# An Antibody Fv Against a Thioredoxin Family Protein from Priestia megaterium

Target, a thioredoxin family protein from Priestia megaterium: MINITVFTQNNCRNCAPVKLYLNDITPTLENVEFKYVNLDEVLPEVKESYKAKHRLMAAPTILFFRNEHEMARTSGITAIDDFLDCLEYARNAK

Starting binder, an antibody Fv with a heavy chain (HC) and a light chain (LC), each numbered sequentially from 1: VH: QVQLVQSGAELKKPGASVKLSCKASGYTFTDYDISWVKQATGQGLEWIGEIDPKDGDTYYNEKFKGRATLTADKSTSTAYMELRSLRSEDSAVYFCARTVGSGAMDIWGTGTTVTVSS VL: DIQMTQSPSSLSASVGDRVTITCKASDHVGMHLAWYQQKPGQAPRLLISGVKKLQTGVPSRFSGSGTGKDYTLTISSLQPEDFATYYCQQSTSGLTTFGGGTKVEIK

Folding the sequences together gives this model.
Amino acid sequence: MINITVFTQNNCRNCAPVKLYLNDITPTLENVEFKYVNLDEVLPEVKESYKAKHRLMAAPTILFFRNEHEMARTSGITAIDDFLDCLEYARNAK
Amino acid sequence: QVQLVQSGAELKKPGASVKLSCKASGYTFTDYDISWVKQATGQGLEWIGEIDPKDGDTYYNEKFKGRATLTADKSTSTAYMELRSLRSEDSAVYFCARTVGSGAMDIWGTGTTVTVSS
Amino acid sequence: DIQMTQSPSSLSASVGDRVTITCKASDHVGMHLAWYQQKPGQAPRLLISGVKKLQTGVPSRFSGSGTGKDYTLTISSLQPEDFATYYCQQSTSGLTTFGGGTKVEIK
Repeated sequence: MINITVFTQNNCRNCAPVKLYLNDITPTLENVEFKYVNLDEVLPEVKESYKAKHRLMAAPTILFFRNEHEMARTSGITAIDDFLDCLEYARNAK
Repeated sequence: QVQLVQSGAELKKPGASVKLSCKASGYTFTDYDISWVKQATGQGLEWIGEIDPKDGDTYYNEKFKGRATLTADKSTSTAYMELRSLRSEDSAVYFCARTVGSGAMDIWGTGTTVTVSS
Repeated sequence: DIQMTQSPSSLSASVGDRVTITCKASDHVGMHLAWYQQKPGQAPRLLISGVKKLQTGVPSRFSGSGTGKDYTLTISSLQPEDFATYYCQQSTSGLTTFGGGTKVEIK
């Protein structure tokens, strides 16, 4: 089981293409669970906690977890390009 | 052509501050983070921190937190690093680098030499 | 904080040799492992990102591999222009750490 958390924010030009891409491929993915978090739709304290805990920088940021360990991430303009490679790594890495 | 042009060499005394610049061209400045990396003479690479030019969010290596300040000016496509309370061990070449989503630094500036001497 | 132990710190090799450089992480690094080449007086050059993704313009004699904590850079047939210092880099959870470097010298 790979847990995928997608962090977005408002006024994020790279976020919409990522959401569209993920909606298209999600039906084809096995043993994955998605969580979507818009950082501008949570309380400011929660946003800062997420940023501190995960060191979130560019938006969007996609984190790939296996057994609660972060295995891979991709963000910003390259998020889509690296998504499948990150997923493959998260599945197969020891 | 994508490039990062860094400001010229600096000579400083202990206790002073320095502010280095890194001007980006050939790409959309706000689409990539900028990292800063220190290399003392004959030494390895040490990451200082990273800034997202879109909103000014920053992350720092704990070693430099409190002394380094990263800023960015979207209107001039320029990133800045200020280092305060300079010591002799701060003498180094300082690079800026464009950082992609994987954390890799695909485009580097030419470096700025900072010399701290009494 | 994840520490990267790069080995060897230096090596001597001849043109045509196969060279292997390793980085061992103190904890799981994941996919965010990159390799750089640096020649004296120059900025580092990105060779490989994402463990094994060769950058544009980098010769195919360079390859990367590894998972978990153990990663390698391989030069299949060393060329004269490959004498340089090589660094690994991890950026798991947005925190970046470089290895100590490996200087590759002519034998």

Structures and binding outcomes here are all computed from models; none has been measured in an experiment.

## 1. HC I51→T/D52→E

The reference, meaning the best design so far, is the starting binder. Both changes fall in CDR-H2. I51 has no lasting contact with the target, and D52 only grazes target M57 and A58. The first change swaps a greasy side chain for a small polar one; the second keeps the negative charge and lengthens its arm.

Predicted outcome for I51→T/D52→E: binder likely looser than the reference. The model does not place this variant confidently, so there are no new contacts to read, and the old ones do not explain the drop. The reference stays as it was.

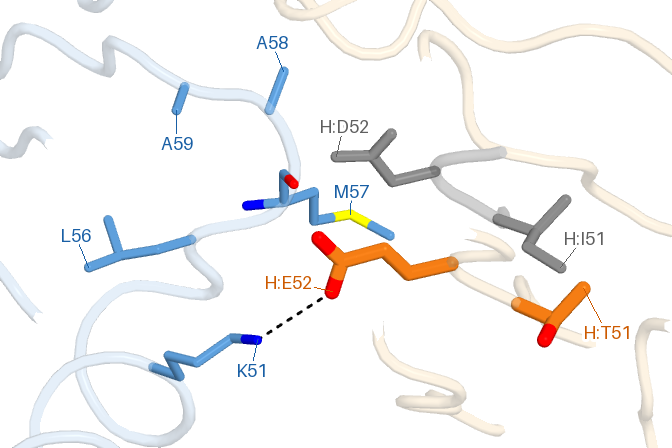
HC I51→T and D52→E near target K51, L56, M57, A58 and A59, with the old side chains gray, the new ones orange and the target's residues blue. These views use one predicted model apiece and draw its polar contacts as dashes; the text goes by what most predictions agree on, which may be fewer bonds.

## 2. HC D31→L/S102→Y

D31, in CDR-H1, forms a salt bridge with target R13 and also packs against target I77. S102, in CDR-H3, has no steady contact. The variant puts a greasy leucine at 31 and a large aromatic ring at 102.

Consider what this does to binding: relative to the reference, the predicted affinity for the target is lowered. The modeled pose is again too uncertain to give contacts. A likely contributor is the lost negative charge opposite R13, since leucine cannot form a salt bridge, but the two changes came together and S102→Y may share the blame. The reference is unchanged.

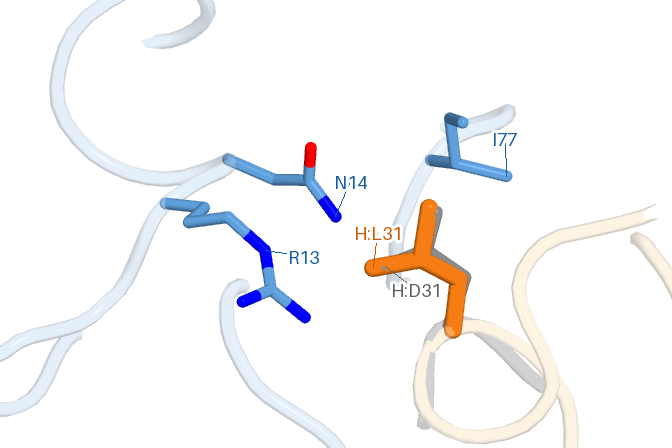
HC D31→L beside target R13, N14 and I77.

## 3. LC V51→I

V51 sits in CDR-L2 and makes no steady contact in the reference. Isoleucine is the same kind of side chain, one carbon larger.

The V51→I variant should, by prediction, bind the target as well as the reference. I51 now packs on target Y89, while LC T67, a framework residue, gives up its own packing on Y89. One greasy contact seems to replace another on the same tyrosine, which would fit the level result. The variant is not carried forward.

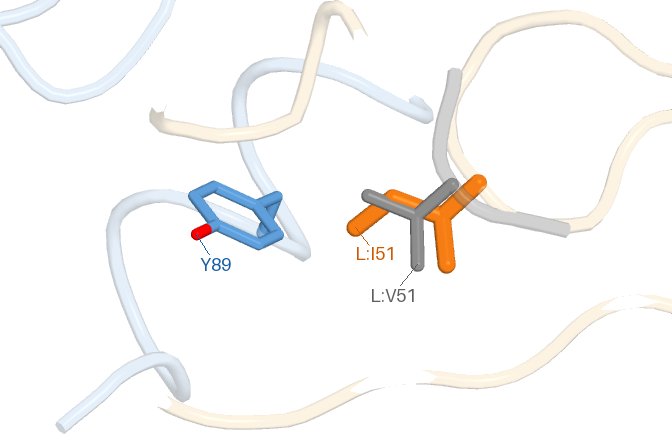
LC V51→I beside target Y89.

## 4. HC E50→L/LC G94→F

E50, in CDR-H2, lightly touches target M57. G94, in CDR-L3, comes near target R55 and R73 without a firm contact. The variant removes an acid from the heavy chain and adds a bulky ring to the light chain.

With E50→L/G94→F, the binder likely ranks below the reference. No trustworthy placement emerges, so the new side chains cannot be assigned partners. Leucine gives up a negative charge in a neighborhood that includes the positive R55, which may count against it, but the pair cannot be separated. The reference stands.

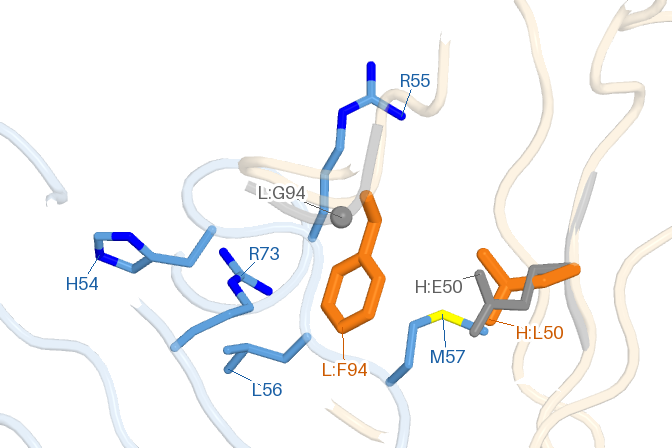
HC E50→L and LC G94→F, laid onto the earlier design's pose, near target H54, R55, L56, M57 and R73.

## 5. HC D31→N/Y59→S

D31 returns, with its salt bridge to target R13 and its packing on I77. Y59, in CDR-H2, packs on target R55 and L56, and its side chain hydrogen-bonds to the backbone of L56. Asparagine is close to aspartate in size but uncharged; serine keeps a hydroxyl but loses the ring.

Predicted outcome for D31→N/Y59→S: binder likely looser than the reference. The variant's pose is not reliable enough to describe. Both changes remove something the reference uses, a charge at 31 and an aromatic surface at 59, and the result does not say which loss matters more. The reference is kept.

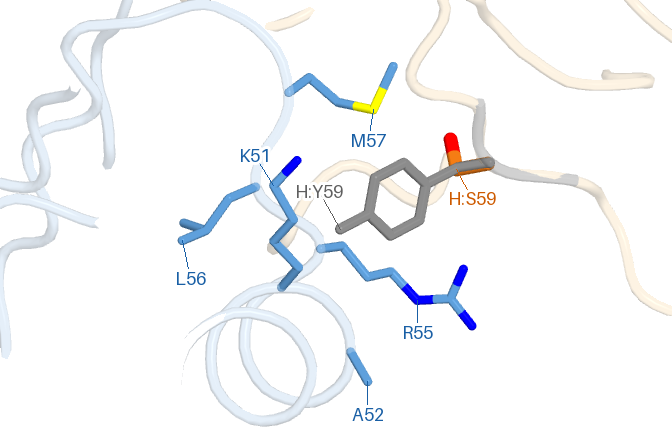
HC Y59→S, laid onto the earlier design's pose, near target K51, A52, R55, L56 and M57.

## 6. HC K54→H/LC H32→N

K54, in CDR-H2, makes only slight contact with target Q9 and A59. H32, in CDR-L1, packs on target A72 and R73, and its side chain hydrogen-bonds to the backbone of R73. The variant shortens and largely discharges position 54, and trades a ring for a small amide at 32.

Consider the pair together: relative to the reference, the predicted affinity is raised, and by a large margin. H54 now hydrogen-bonds to Q9. N32 keeps the bond to the R73 backbone but loses the packing. Elsewhere, HC D31 gains a hydrogen bond to target N14 and HC V100 packs on T78, while the HC G101 backbone loses its bond to S75. A polar side chain facing polar Q9 is a plausible part of the gain, though neither change can be credited alone. Both are carried forward, so the reference now has H54 and N32.

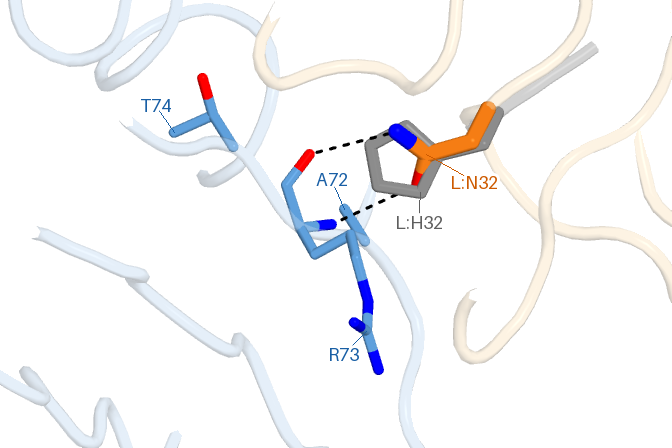
LC H32→N near target A72, R73 and T74.

## 7. HC Y59→W

In the new reference, the Y59 side chain hydrogen-bonds to the backbone of both target K51 and L56, and the ring packs on R55 and M57. Tryptophan is larger and still aromatic, and this time the position is tested alone.

The Y59→W variant should, by prediction, bind the target less tightly than the reference. W59 packs on R55, L56 and M57 and keeps the bond to the L56 backbone, but the one to K51 is gone. LC N32 also loses its bond to the R73 backbone. More ring surface apparently does not make up for the lost polar contacts. The reference keeps Y59.

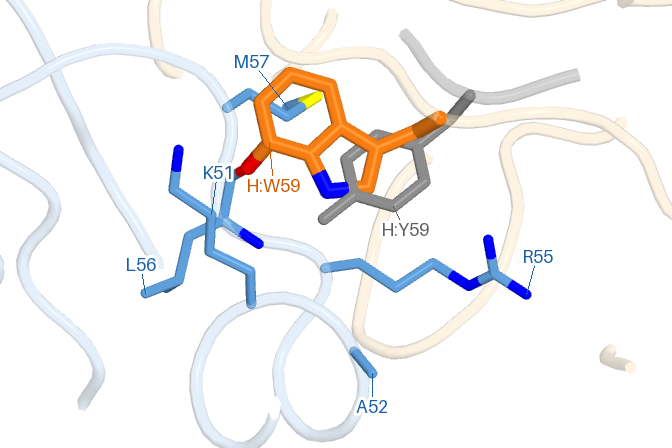
HC Y59→W near target K51, A52, R55, L56 and M57.

## 8. HC D33→E/E50→D

D33, in CDR-H1, and E50, in CDR-H2, both pack on target M57. The variant lengthens one acid and shortens the other, leaving the charge the same.

With D33→E/E50→D, the binder likely ranks alongside the reference. E33 packs on M57 and A58, and its side chain hydrogen-bonds to the A58 backbone; D50 still packs on M57. Against that, HC D31 loses its bond to N14. Unchanged charge and a contact gained for a contact lost would fit a level result. The variant is not adopted.

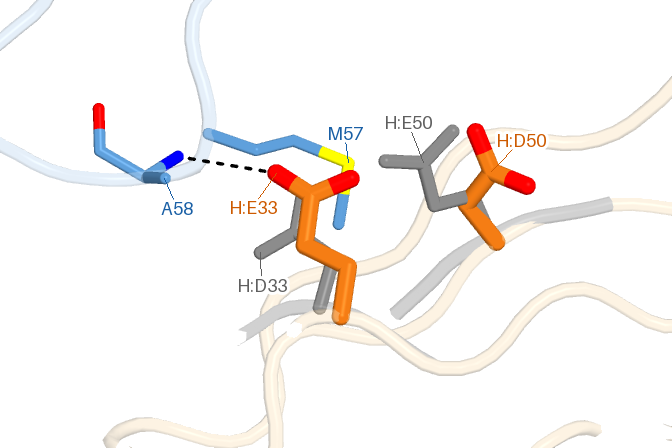
HC D33→E and E50→D near target M57 and A58.

## 9. LC S93→T

S93, in CDR-L3, hydrogen-bonds through its side chain to target E70. Threonine keeps the hydroxyl and adds a methyl group.

Predicted outcome for S93→T: binder likely looser than the reference. T93 merely skims target H54, R55, E70 and R73, and the bond to E70 is gone. LC T67 now hydrogen-bonds to Y89 instead of packing on it. Losing the polar contact with E70 is the likeliest reason, even though the hydroxyl is still present. The reference keeps S93.

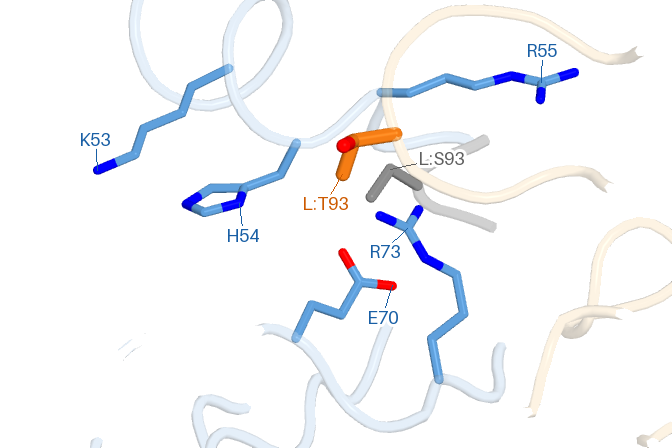
LC S93→T near target K53, H54, R55, E70 and R73.

## 10. LC K53→R

K53, in CDR-L2, forms a salt bridge with target D82. Arginine keeps the positive charge on a larger head group.

Consider the swap: relative to the reference, the predicted affinity is neither raised nor lowered. R53 forms salt bridges with both D82 and D85, and its side chain hydrogen-bonds to the D81 backbone. Across the interface, HC Y32 loses its packing on I77. Either positive side chain seems to suit this acidic patch, and the extra contacts bring no predicted gain. K53 stays in the reference.

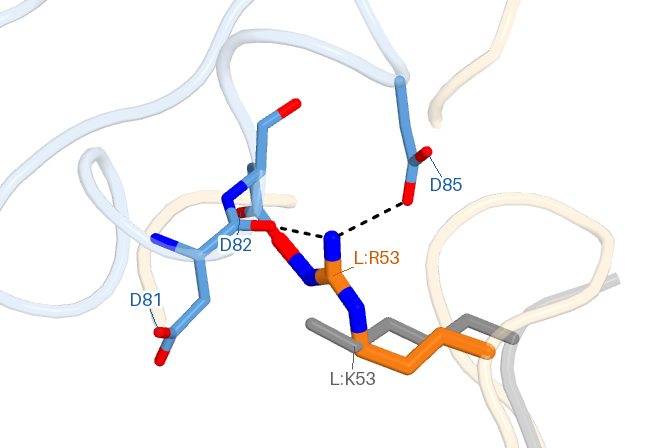
LC K53→R near target D81, D82 and D85.

## 11. HC G101→R/LC S93→F

G101, in CDR-H3, lies close to target R73, T74, S75 and T78 with only light contact. S93 again hydrogen-bonds to target E70. The variant places a long, positive side chain at 101 and a greasy ring at 93.

The G101→R/S93→F variant should, by prediction, bind the target far less tightly than the reference. The modeled complex is too unsure to yield contacts. Phenylalanine's side chain cannot hydrogen-bond to E70, and arginine brings bulk to a tight spot; either could contribute, and the pair leaves the question open. The reference is unchanged.

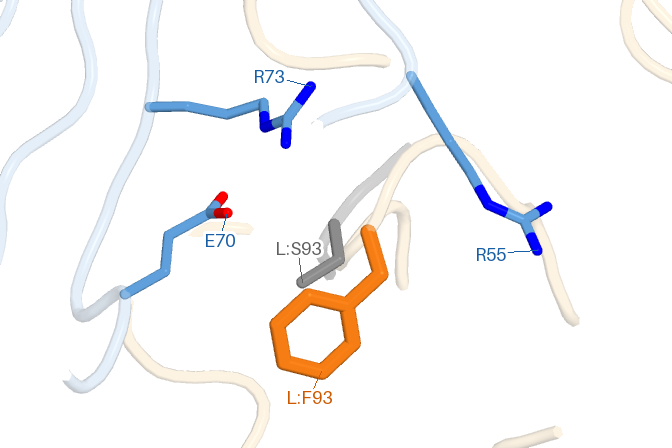
LC S93→F, laid onto the earlier design's pose, near target R55, E70 and R73.

## 12. HC Y32→M/Y59→R

Y32, in CDR-H1, packs on target I77. Y59 has the bonds to the K51 and L56 backbone and the packing on R55 and M57 described above. Methionine is greasy but not aromatic; arginine is long and positive.

With Y32→M/Y59→R, the binder likely ranks below the reference. M32 has no steady contact. R59 packs on M57, and its side chain hydrogen-bonds to the R55 backbone. HC D31 loses its bond to N14, and HC D33 its packing on M57. A positive side chain near target K51 and R55 is probably unwelcome, though the loss at 32 may matter as much. The reference keeps both tyrosines.

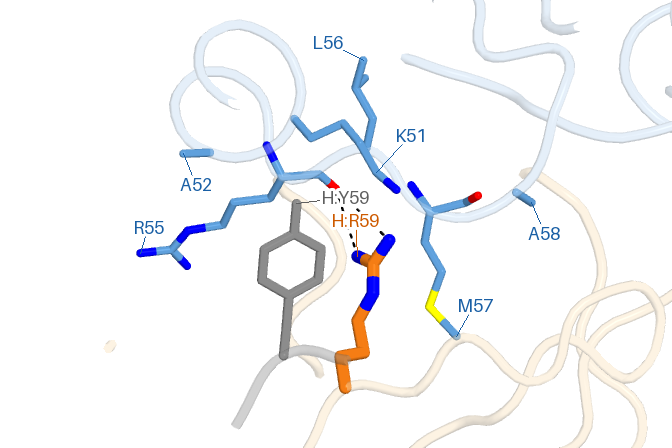
HC Y59→R near target K51, A52, R55, L56, M57 and A58.

## 13. LC S93→H/L95→I

Both positions lie in CDR-L3. S93 hydrogen-bonds to target E70, and L95 packs on target R55. Histidine is a larger polar side chain; isoleucine is a close relative of leucine.

Predicted outcome for S93→H/L95→I: binder likely on par with the reference. H93 keeps the hydrogen bond to E70 and packs on it too, and I95 still packs on R55. HC G101 gains a backbone-to-backbone bond with S75. Each new side chain does much the same job as the old one, which would explain the tie. The variant is set aside.

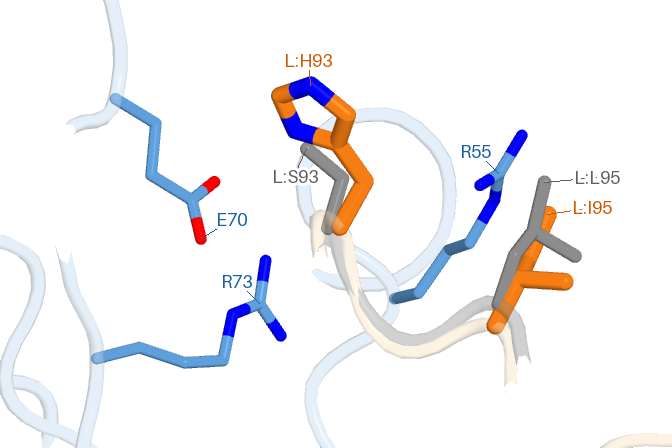
LC S93→H and L95→I near target R55, E70 and R73.

## 14. HC D55→Q/LC G30→F

D55, in CDR-H2, forms a salt bridge with target K51. G30, in CDR-L1, hydrogen-bonds through its backbone to target Y89. Glutamine removes the charge at 55, and phenylalanine adds a ring at 30.

Consider the two together: relative to the reference, the predicted affinity is lowered. Q55 turns to target Q9, bonding to it and packing on it. F30 keeps the backbone bond to Y89 and packs on M71 and Y89. LC N32 loses its bond to the R73 backbone, and LC T67 its packing on Y89. The lost charge opposite K51 is a reasonable suspect, but G30→F is not cleared. The reference stays.

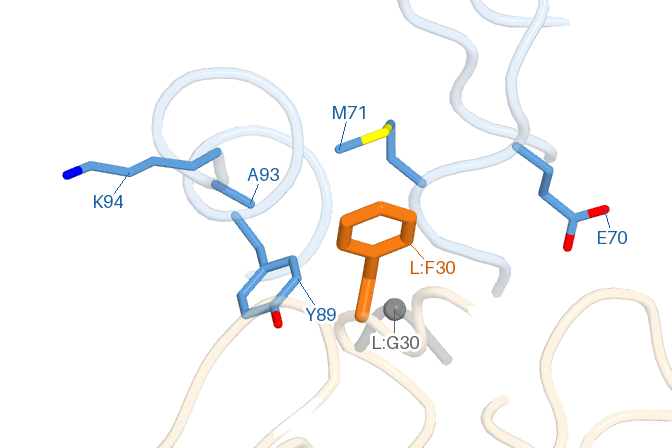
LC G30→F near target E70, M71, Y89, A93 and K94.

## 15. HC G101→R

Here the glycine of CDR-H3 is changed alone. As before, it sits lightly against target R73, T74, S75 and T78.

The G101→R variant should, by prediction, bind the target far less tightly than the reference. The model finds no dependable placement for it. This single change is enough for a large predicted loss, so S93→F is not needed to explain the earlier pair. A long, positive side chain probably fits poorly in a close contact that includes the positive R73. G101 is kept.

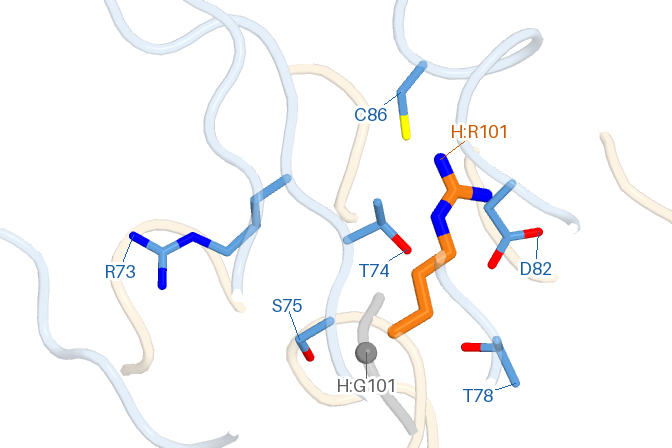
HC G101→R near target R73, T74, S75, T78, D82 and C86.

## 16. HC D52→Y

D52, in CDR-H2, packs on target M57. Tyrosine replaces its small, charged side chain with a large aromatic one.

With D52→Y, the binder likely ranks far above the reference. Y52 packs on M57 and A58. HC D55 gains a hydrogen bond to Q9, and the LC S93 backbone gains one to R55, while HC V100 loses its packing on T78. An aromatic ring probably suits the greasy surface of M57 and A58 better than a charged acid does. The change is carried forward, so the reference now has Y52 along with H54 and N32.

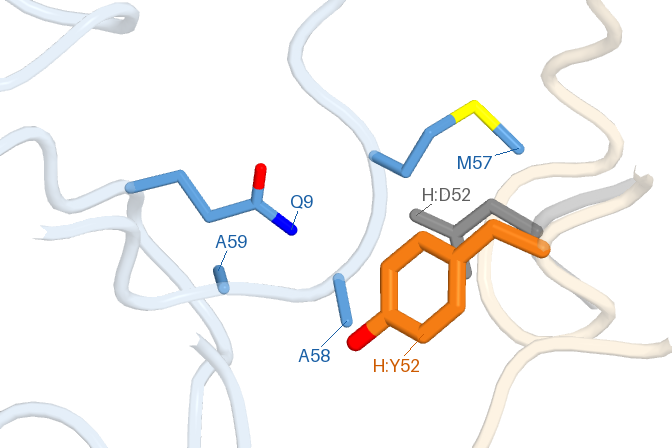
HC D52→Y near target Q9, M57, A58 and A59.

## 17. LC M31→F/G94→K

M31, in CDR-L1, shares a backbone-to-backbone hydrogen bond with target M71 and packs on A72, D85, C86 and Y89. G94, in CDR-L3, just brushes target R55 and R73. The variant turns a flexible greasy side chain into a ring and adds a positive charge at 94.

Predicted outcome for M31→F/G94→K: binder likely tighter than the reference. F31 keeps every M31 contact and adds packing on D82; K94 has no steady contact. HC E50 gains a salt bridge with R55, HC H54 packs on N11, and HC G101 regains a backbone-to-backbone bond with S75, while the LC S93 backbone loses its bond to R55. The ring's broader packing may help, but the pair was not split. Both changes are carried forward.

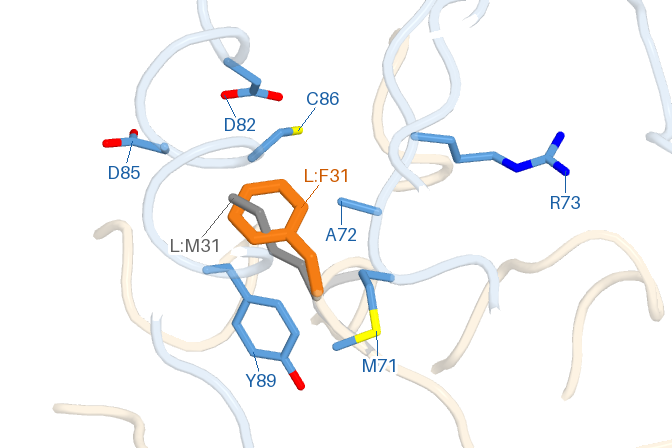
LC M31→F near target M71, A72, R73, D82, D85, C86 and Y89.

## The Best Design

The last reference is the overall best, predicted to bind far more tightly than the starting binder. It carries HC D52→Y and K54→H with LC M31→F, H32→N and G94→K.

Final binder, HC and LC: VH: QVQLVQSGAELKKPGASVKLSCKASGYTFTDYDISWVKQATGQGLEWIGEIYPHDGDTYYNEKFKGRATLTADKSTSTAYMELRSLRSEDSAVYFCARTVGSGAMDIWGTGTTVTVSS VL: DIQMTQSPSSLSASVGDRVTITCKASDHVGFNLAWYQQKPGQAPRLLISGVKKLQTGVPSRFSGSGTGKDYTLTISSLQPEDFATYYCQQSTSKLTTFGGGTKVEIK

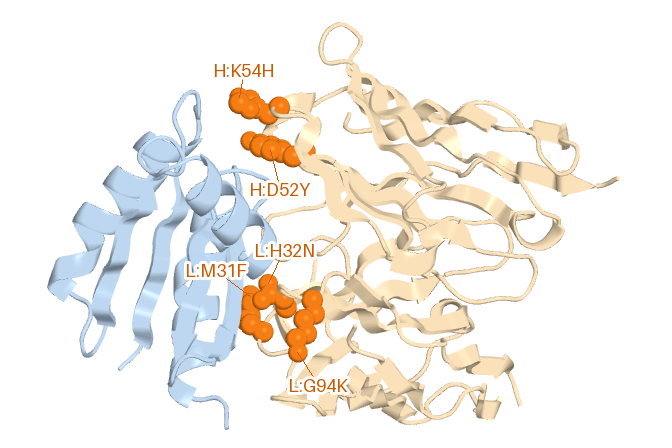
The whole final complex, with the target pale blue, the binder pale orange and the side chains that differ from the start shown as orange spheres.

## What This Target Wants from a Binder

The predictions favor aromatic side chains in CDR-H2 against the target's 55–58 loop. Y52 is the clearest case, since it was tested alone, and at 59 tyrosine is preferred to tryptophan. Serine and arginine at 59 also fared worse, but each came with a second change.

They favor charges that oppose the target's. An acid at HC 31 faces R13, and both uncharged replacements came in weaker variants, though never alone. On the light chain, lysine or arginine at 53 serves equally well opposite D82. Acids at HC 33 and 50 can trade lengths without predicted cost.

Small polar side chains also have a place. H54 and N32 arrived together with a large predicted gain, so their shares are unknown. LC S93 is better left alone than changed to threonine, while histidine there, paired with L95→I, holds level. F31 looks promising beside Y89, but it came with K94, whose role is unclear.

The main thing to avoid is arginine at HC G101, where the chain runs close to the target. It is also wise not to count contacts as affinity: W59 and R53 both pack or bond well in the models, yet neither is predicted to improve binding.